# Substitutions in a minibinder for a HicA family toxin

The target was an addiction module toxin of the HicA family.

Target sequence: MPKLPTISSKEVIRILRKIGFEYAPKRGKGSHLAFVKKDGDKTRLVIVPKRMDIPKGTLLAILDQAGLTKDEFIDLL

Starting binder: GLSDEEEVAAILADASEGPPSASDVYSLAQEAFRAGSALSARRLAEDVLREHPNDREVVRRARRLLRYLAAFPNDPEGFRDQ

All structures and effects described here were predicted by computation, and none was measured in an experiment.

(1) The first design combined S16H, A32H and R43T. In the starting binder, the first parent, loop residue S16 rested on the target's G30, A32 in helix 2 grazed its Q65, and R43 in helix 3 lay against its G57. The computed result was weaker binding. No reliable bound structure emerged, and the loss could not be assigned to any one substitution.

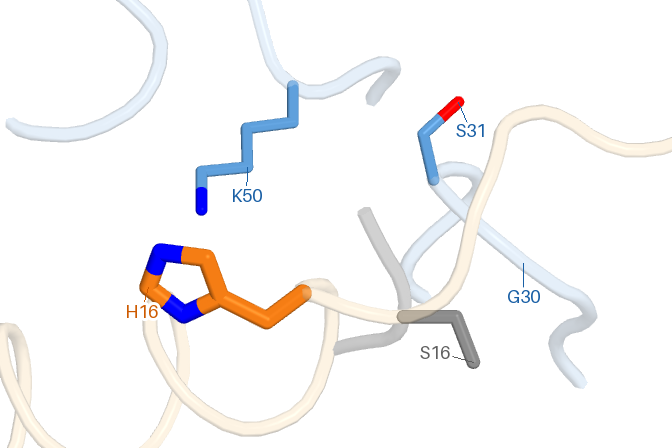
S16H near target G30, S31 and K50, with the old side chain in gray, the new one in orange and target residues in blue. Here and below, any dashes link polar atoms that lie close in one sampled model; a bond that most other predictions lack is treated as absent in the text.

(2) Next came E7H, E17D and S40D. The binder's E7 and E17 formed salt bridges with target R17 and K50, respectively, and its S40 hydrogen-bonded to target Q65. Predicted affinity trailed the parent's by a wide margin. The binder's placement was uncertain, though losing a negative charge beside target R17, or adding one beside Q65, may have contributed.

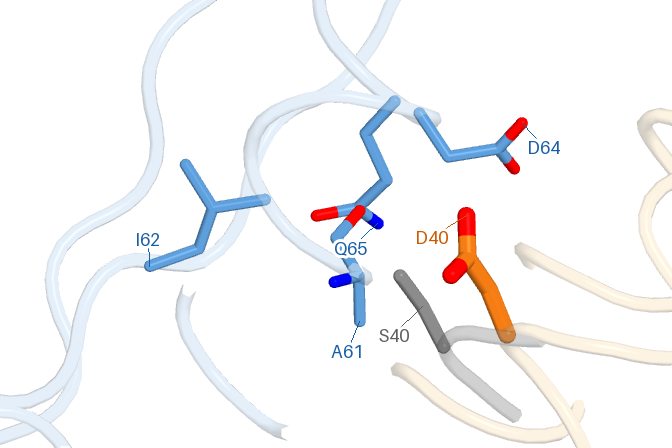
S40D laid onto the parent's pose, near target A61, I62, D64 and Q65.

(3) E31Y replaced a helix 2 glutamate that paired with target R27 and leaned on target L45. The substitution is worth a look because it severely impaired modelled binding. No dependable pose was found, but tyrosine cannot keep the salt bridge, which suggests that charge mattered more here than added hydrophobic surface.

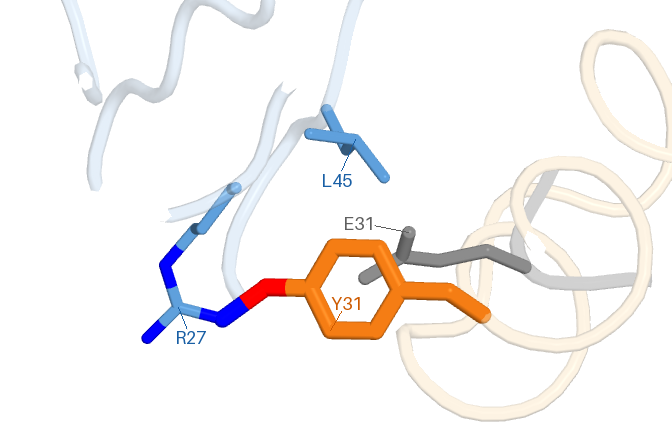
E31Y beside target R27 and L45.

(4) D47E lengthened a helix 3 residue that had no lasting contact with the target. Predicted binding stayed about where it was, and the parent was kept. E47 hydrogen-bonded to the side chain and backbone of target T58, and the pose shifted. Helix 1 gained contacts with target S9, L33 and K50 while losing some with I13 and R14, so gains and losses may have cancelled.

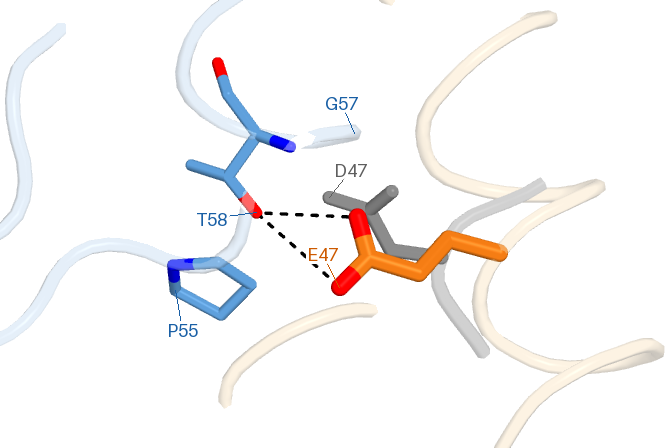
D47E near target P55, G57 and T58, with the parent laid onto the new pose.

(5) L12Q changed a helix 1 leucine that nestled against target K10, I13 and K50, with a backbone hydrogen bond to K50. With glutamine, computed binding came out weaker than the parent's. The new contacts could not be trusted, but a polar amide probably suits isoleucine and the hydrocarbon stems of lysines less well than leucine does.

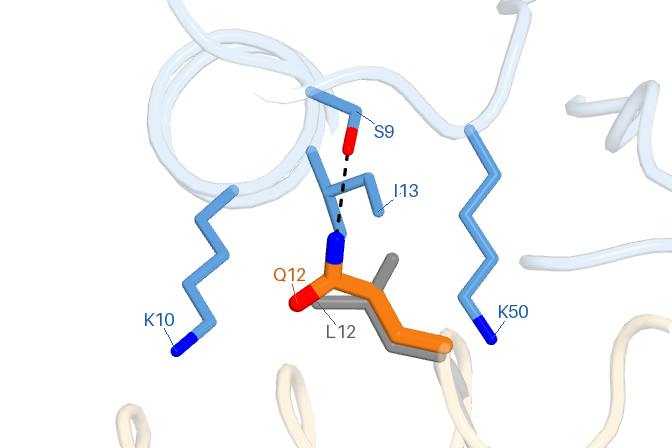
L12Q among target S9, K10, I13 and K50.

(6) L28K, A35L and L39E altered three nonpolar binder residues. L28 sat against target K29, H32 and I47, A35 against target L45, and L39 against target A61 and D64. Making all three sent predicted binding sharply down and left no convincing pose. Putting charges where two leucines had packed was a plausible cause, although crowding at position 35 could not be excluded.

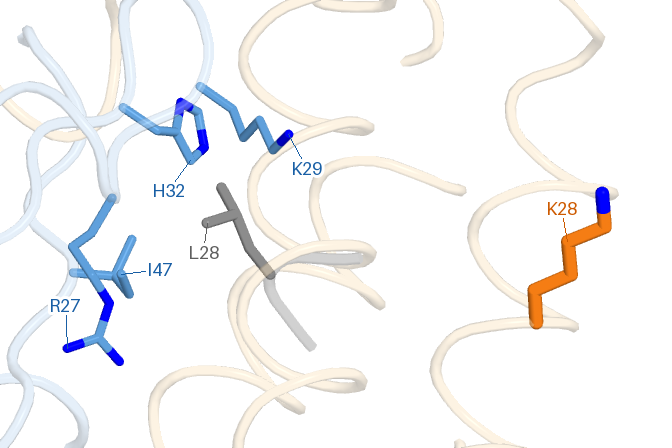
L28K laid onto the parent's pose, near target R27, K29, H32 and I47.

(7) L39E was then tried alone, replacing the helix 3 leucine beside target A61 and D64. The calculation gave weaker binding. The complex was poorly defined, but glutamate would be expected to give up nonpolar contact and repel target D64. The drop was smaller than in design 6, suggesting that L28K, A35L or both had added harm there.

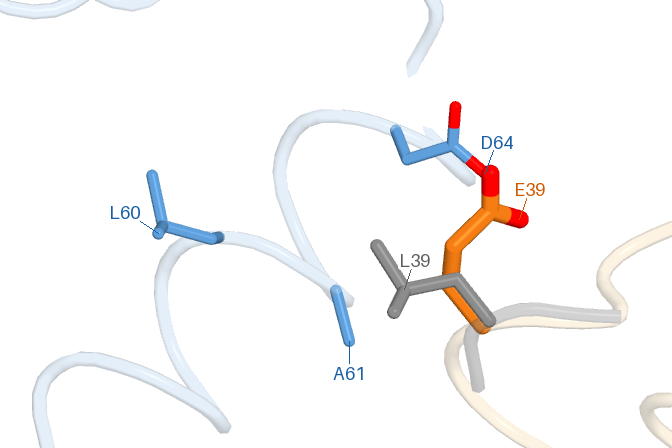
L39E laid onto the parent's pose, near target L60, A61 and D64.

(8) L12D returned to the leucine lying among target K10, I13 and K50. Its predicted affinity fell short of the parent's, again without a reliable structure. An acid might seem attractive between two lysines, but both polar replacements lost ground, which points to a need for nonpolar packing at this spot.

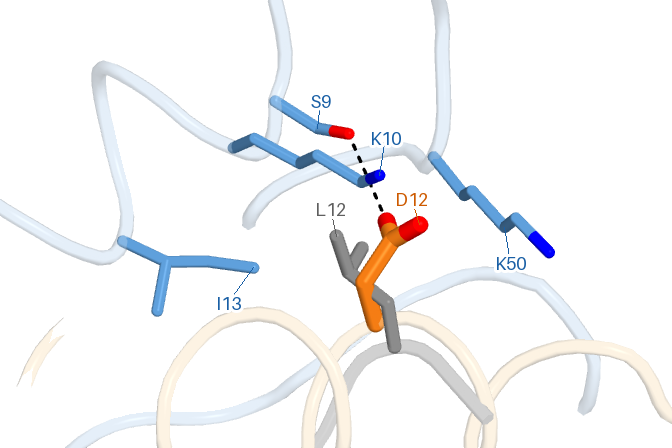
L12D among target S9, K10, I13 and K50.

(9) I11F put an aromatic ring in helix 1, where isoleucine fitted against target I13, Y23 and F35. This one is instructive because it impaired modelled binding while keeping the position hydrophobic. The pose was unresolved, so the reason is a guess: the larger, flat ring may not fit the space that isoleucine filled.

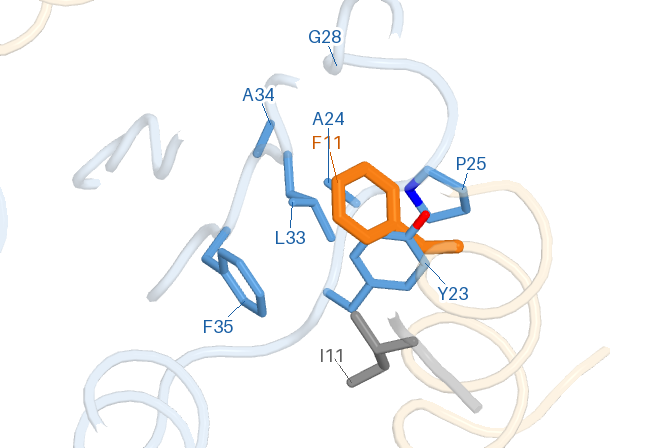
I11F laid onto the parent's pose, with target residues including Y23, P25, L33 and F35.

(10) S16N, G18N and S40Q introduced three amides. In the binder's loop, S16 touched target G30 and the G18 backbone hydrogen-bonded to target S31, while S40 in helix 3 bonded to target Q65. For this trio, predicted binding got worse. No clear pose emerged to separate the effects, though each substitution added bulk where a small residue may have fitted better.

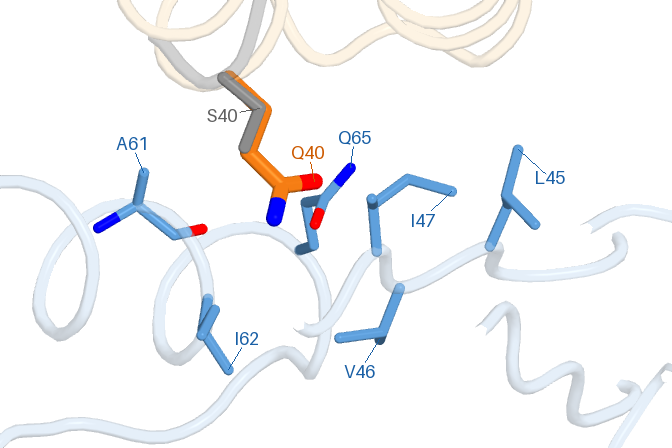
S40Q laid onto the parent's pose, near target L45, V46, I47, A61, I62 and Q65.

(11) E17D, on its own this time, shortened the loop glutamate that paired with target K50. With aspartate, computed binding came out stronger, and this design became the parent. The salt bridge persisted, so the contacts did not explain the gain; perhaps a shorter side chain gives up less freedom on binding. The loss in design 2 now looked more likely to stem from E7H, S40D or both.

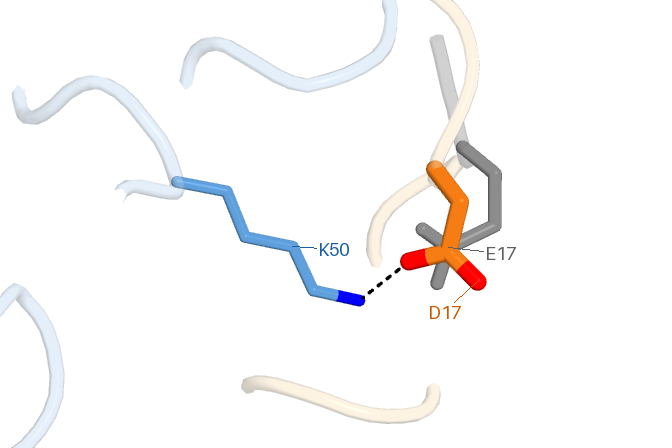
E17D beside target K50.

(12) R43Y exchanged the helix 3 arginine resting on target G57 for tyrosine. Making this substitution lowered predicted binding. Y43 touched target G57 and A61, and the binder's S16 gained a backbone hydrogen bond with target G30. These added contacts did not account for the decline.

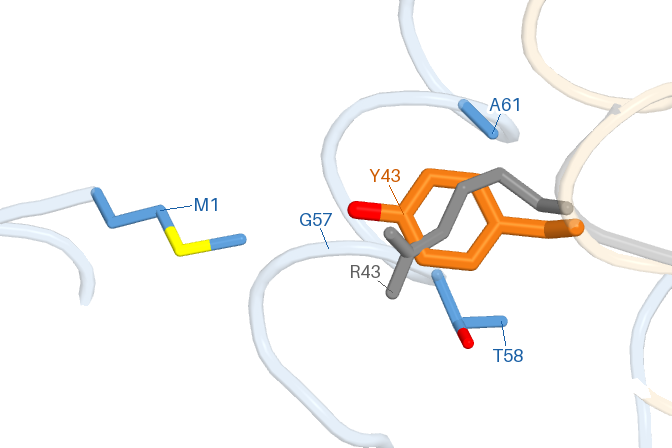
R43Y near target M1, G57, T58 and A61.

(13) A10R placed a long, charged side chain at a helix 1 position with no persistent target contact. Computed binding was essentially unaltered, and the substitution was not kept. The binder's S16 again bonded to the backbone of target G30, but R10 found no steady partner, probably because it lay outside the interface.

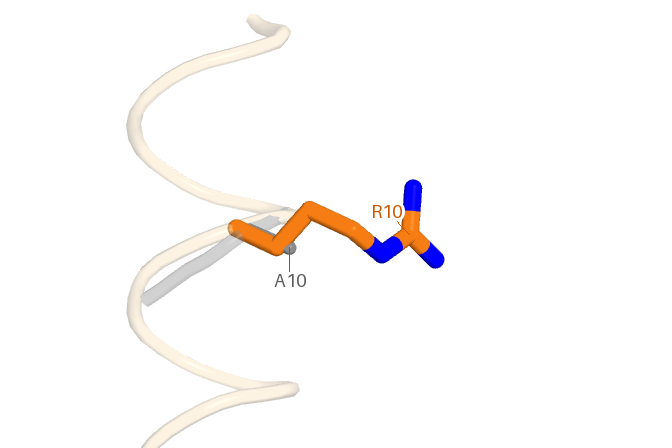
A10R, with no target residue close enough to be drawn.

(14) D24E, R43Y and D47E were made together. In the parent, D24 in helix 2 touched target K29, R43 touched target G57, and D47 had no regular partner. Predicted affinity exceeded the parent's, and all three were carried forward. E24 stayed against target K29. Y43 hydrogen-bonded to the backbone of target I47 and lay against T58, A61 and I62, while the binder's E47 hydrogen-bonded to target H32. The binder's L44 also reached target I47, and its S40 lost a hydrogen bond to target Q65. Since R43Y alone had hurt and D47E alone had been neutral in the starting binder, the substitutions may have cooperated to seat the ring. D24E was never isolated, so its share was unknown.

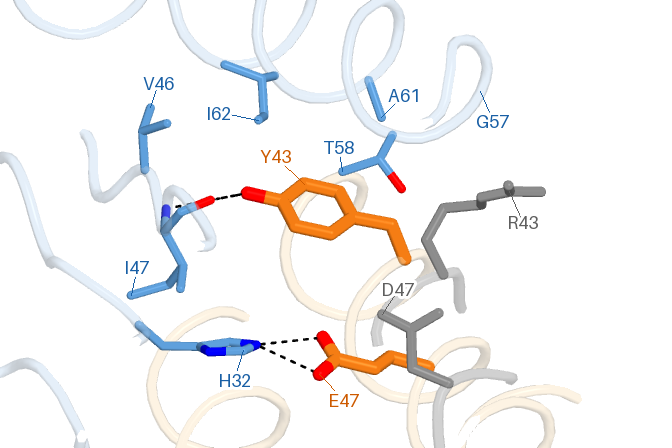
R43Y and D47E with target H32, V46, I47, G57, T58, A61 and I62.

(15) P19I, E24F and E31D changed a loop proline that brushed target S31, the glutamate against target K29, and the glutamate paired with target R27. The combination deserves attention because it badly weakened modelled binding, leaving no trustworthy pose. A looser loop, a lost charge near target K29 or a shorter reach toward R27 could each have contributed.

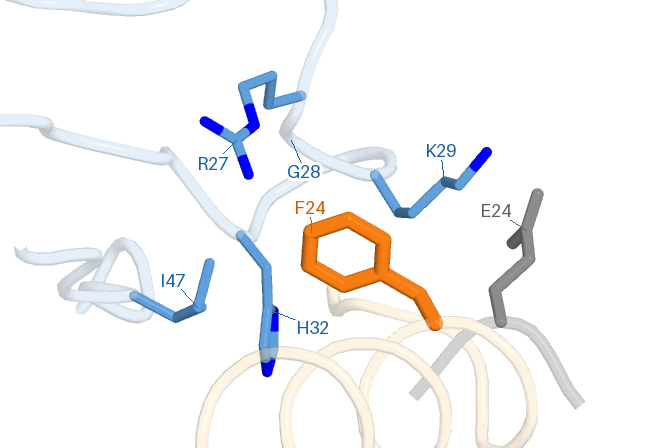
E24F laid onto the parent's pose, near target R27, G28, K29, H32 and I47.

(16) S40I replaced a serine that now hydrogen-bonded to the backbone of target L45 and, through its own backbone, to target Q65. Here, predicted binding got worse. I40 made contact with target I47, A61, I62 and Q65, but both hydrogen bonds were gone. The extra packing apparently could not make up for a small, well-placed polar residue.

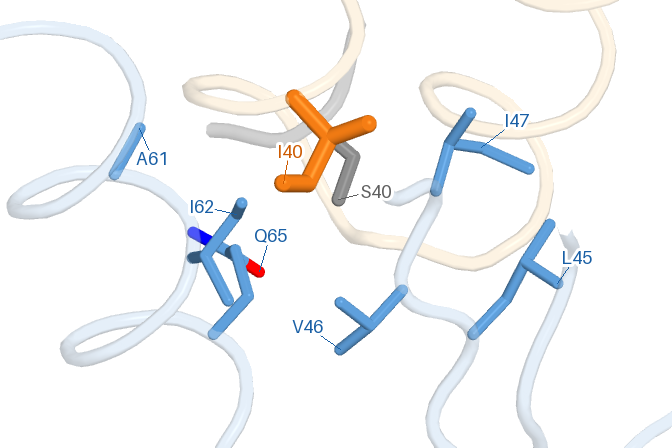
S40I among target L45, V46, I47, A61, I62 and Q65.

(17) A38P changed an alanine at the start of helix 3 that only skimmed target Q65. With proline, computed binding came out stronger, and the design became the parent. P38 made equally little contact, and the binder's A15 lost a backbone hydrogen bond to target K50, so the contacts offered no explanation. Proline often suits the first turn of a helix and may have steadied this one.

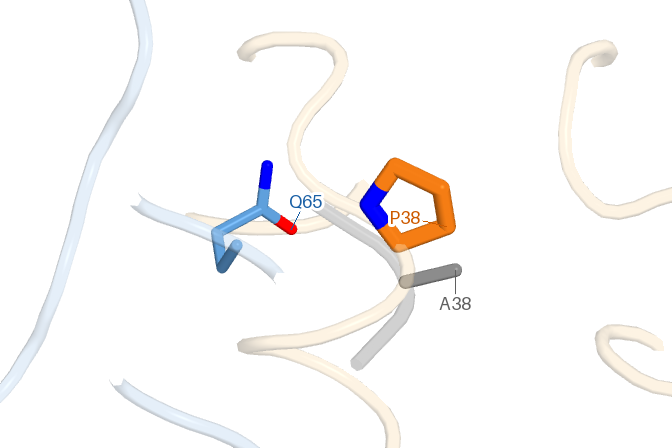
A38P beside target Q65.

(18) I11D, S16N and Y43L spanned the interface. The binder's I11 sat against target I13, Y23 and F35, its S16 touched target G30, and its Y43 bonded to the target's I47 backbone while covering T58, A61 and I62. Making these substitutions drove predicted binding far down, with no settled pose. A charge in the hydrophobic patch and the loss of the tyrosine were both plausible causes.

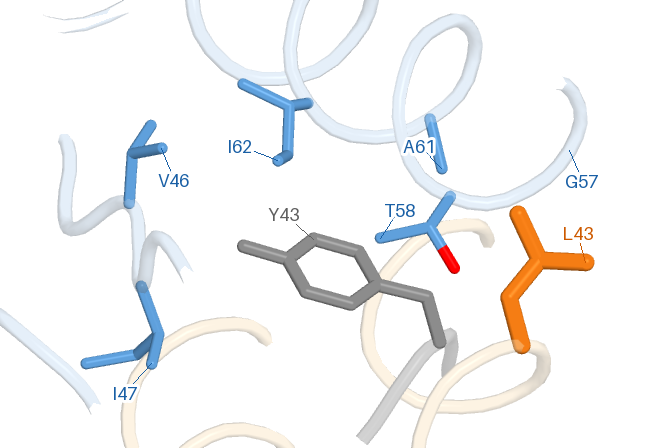
Y43L laid onto the parent's pose, near target V46, I47, G57, T58, A61 and I62.

(19) Y43F removed just the hydroxyl that bonded to the backbone of target I47. The prediction was weaker binding. F43 lay against target G57 and A61, as tyrosine had in design 12, and no longer against T58 and I62. The binder's L39 and S40 gained some packing, but other contacts disappeared, including the salt bridge from its E31 to target R27. The hydroxyl's hydrogen bond probably held the ring in its more favorable position.

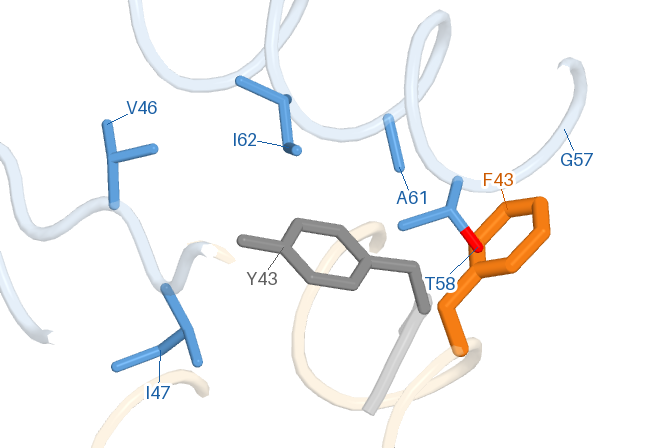
Y43F near target V46, I47, G57, T58, A61 and I62.

The best overall was design 17, which carried E17D, D24E, A38P, R43Y and D47E and was predicted to bind far better than the starting binder.

Final binder: GLSDEEEVAAILADASDGPPSASEVYSLAQEAFRAGSPLSARYLAEEVLREHPNDREVVRRARRLLRYLAAFPNDPEGFRDQ

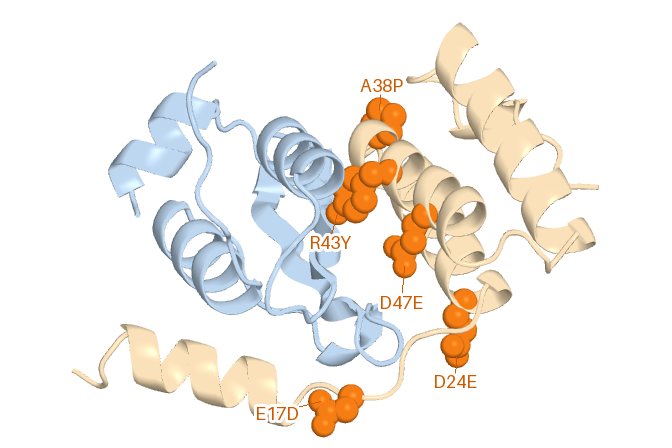
The final complex, with the target in pale blue, the binder in pale orange and the side chains that differ from the start as orange spheres.

For this target, the predictions favor a binder with well-fitted nonpolar residues bordered by acids. Binder I11 and L12 covered the patch around target I13, and L39 lay against target D64 and Q65. Binder L28 and A35 covered target I47 and L45, although neither was tested alone. The binder's acids met the target's basic residues: D4 and E7 paired with R17, E5 with K10, D17 with K50, and E31 with R27. Aspartate was preferred to glutamate at binder position 17.

In helix 3, the predictions favor proline at 38, a small hydrogen-bonding serine at 40, and tyrosine at 43 when accompanied by glutamates at 24 and 47. They argue against phenylalanine at 11, polar residues at 12, tyrosine at 31, an acid at 39, added bulk at 40, and removing the Y43 hydroxyl once it reaches the target's backbone.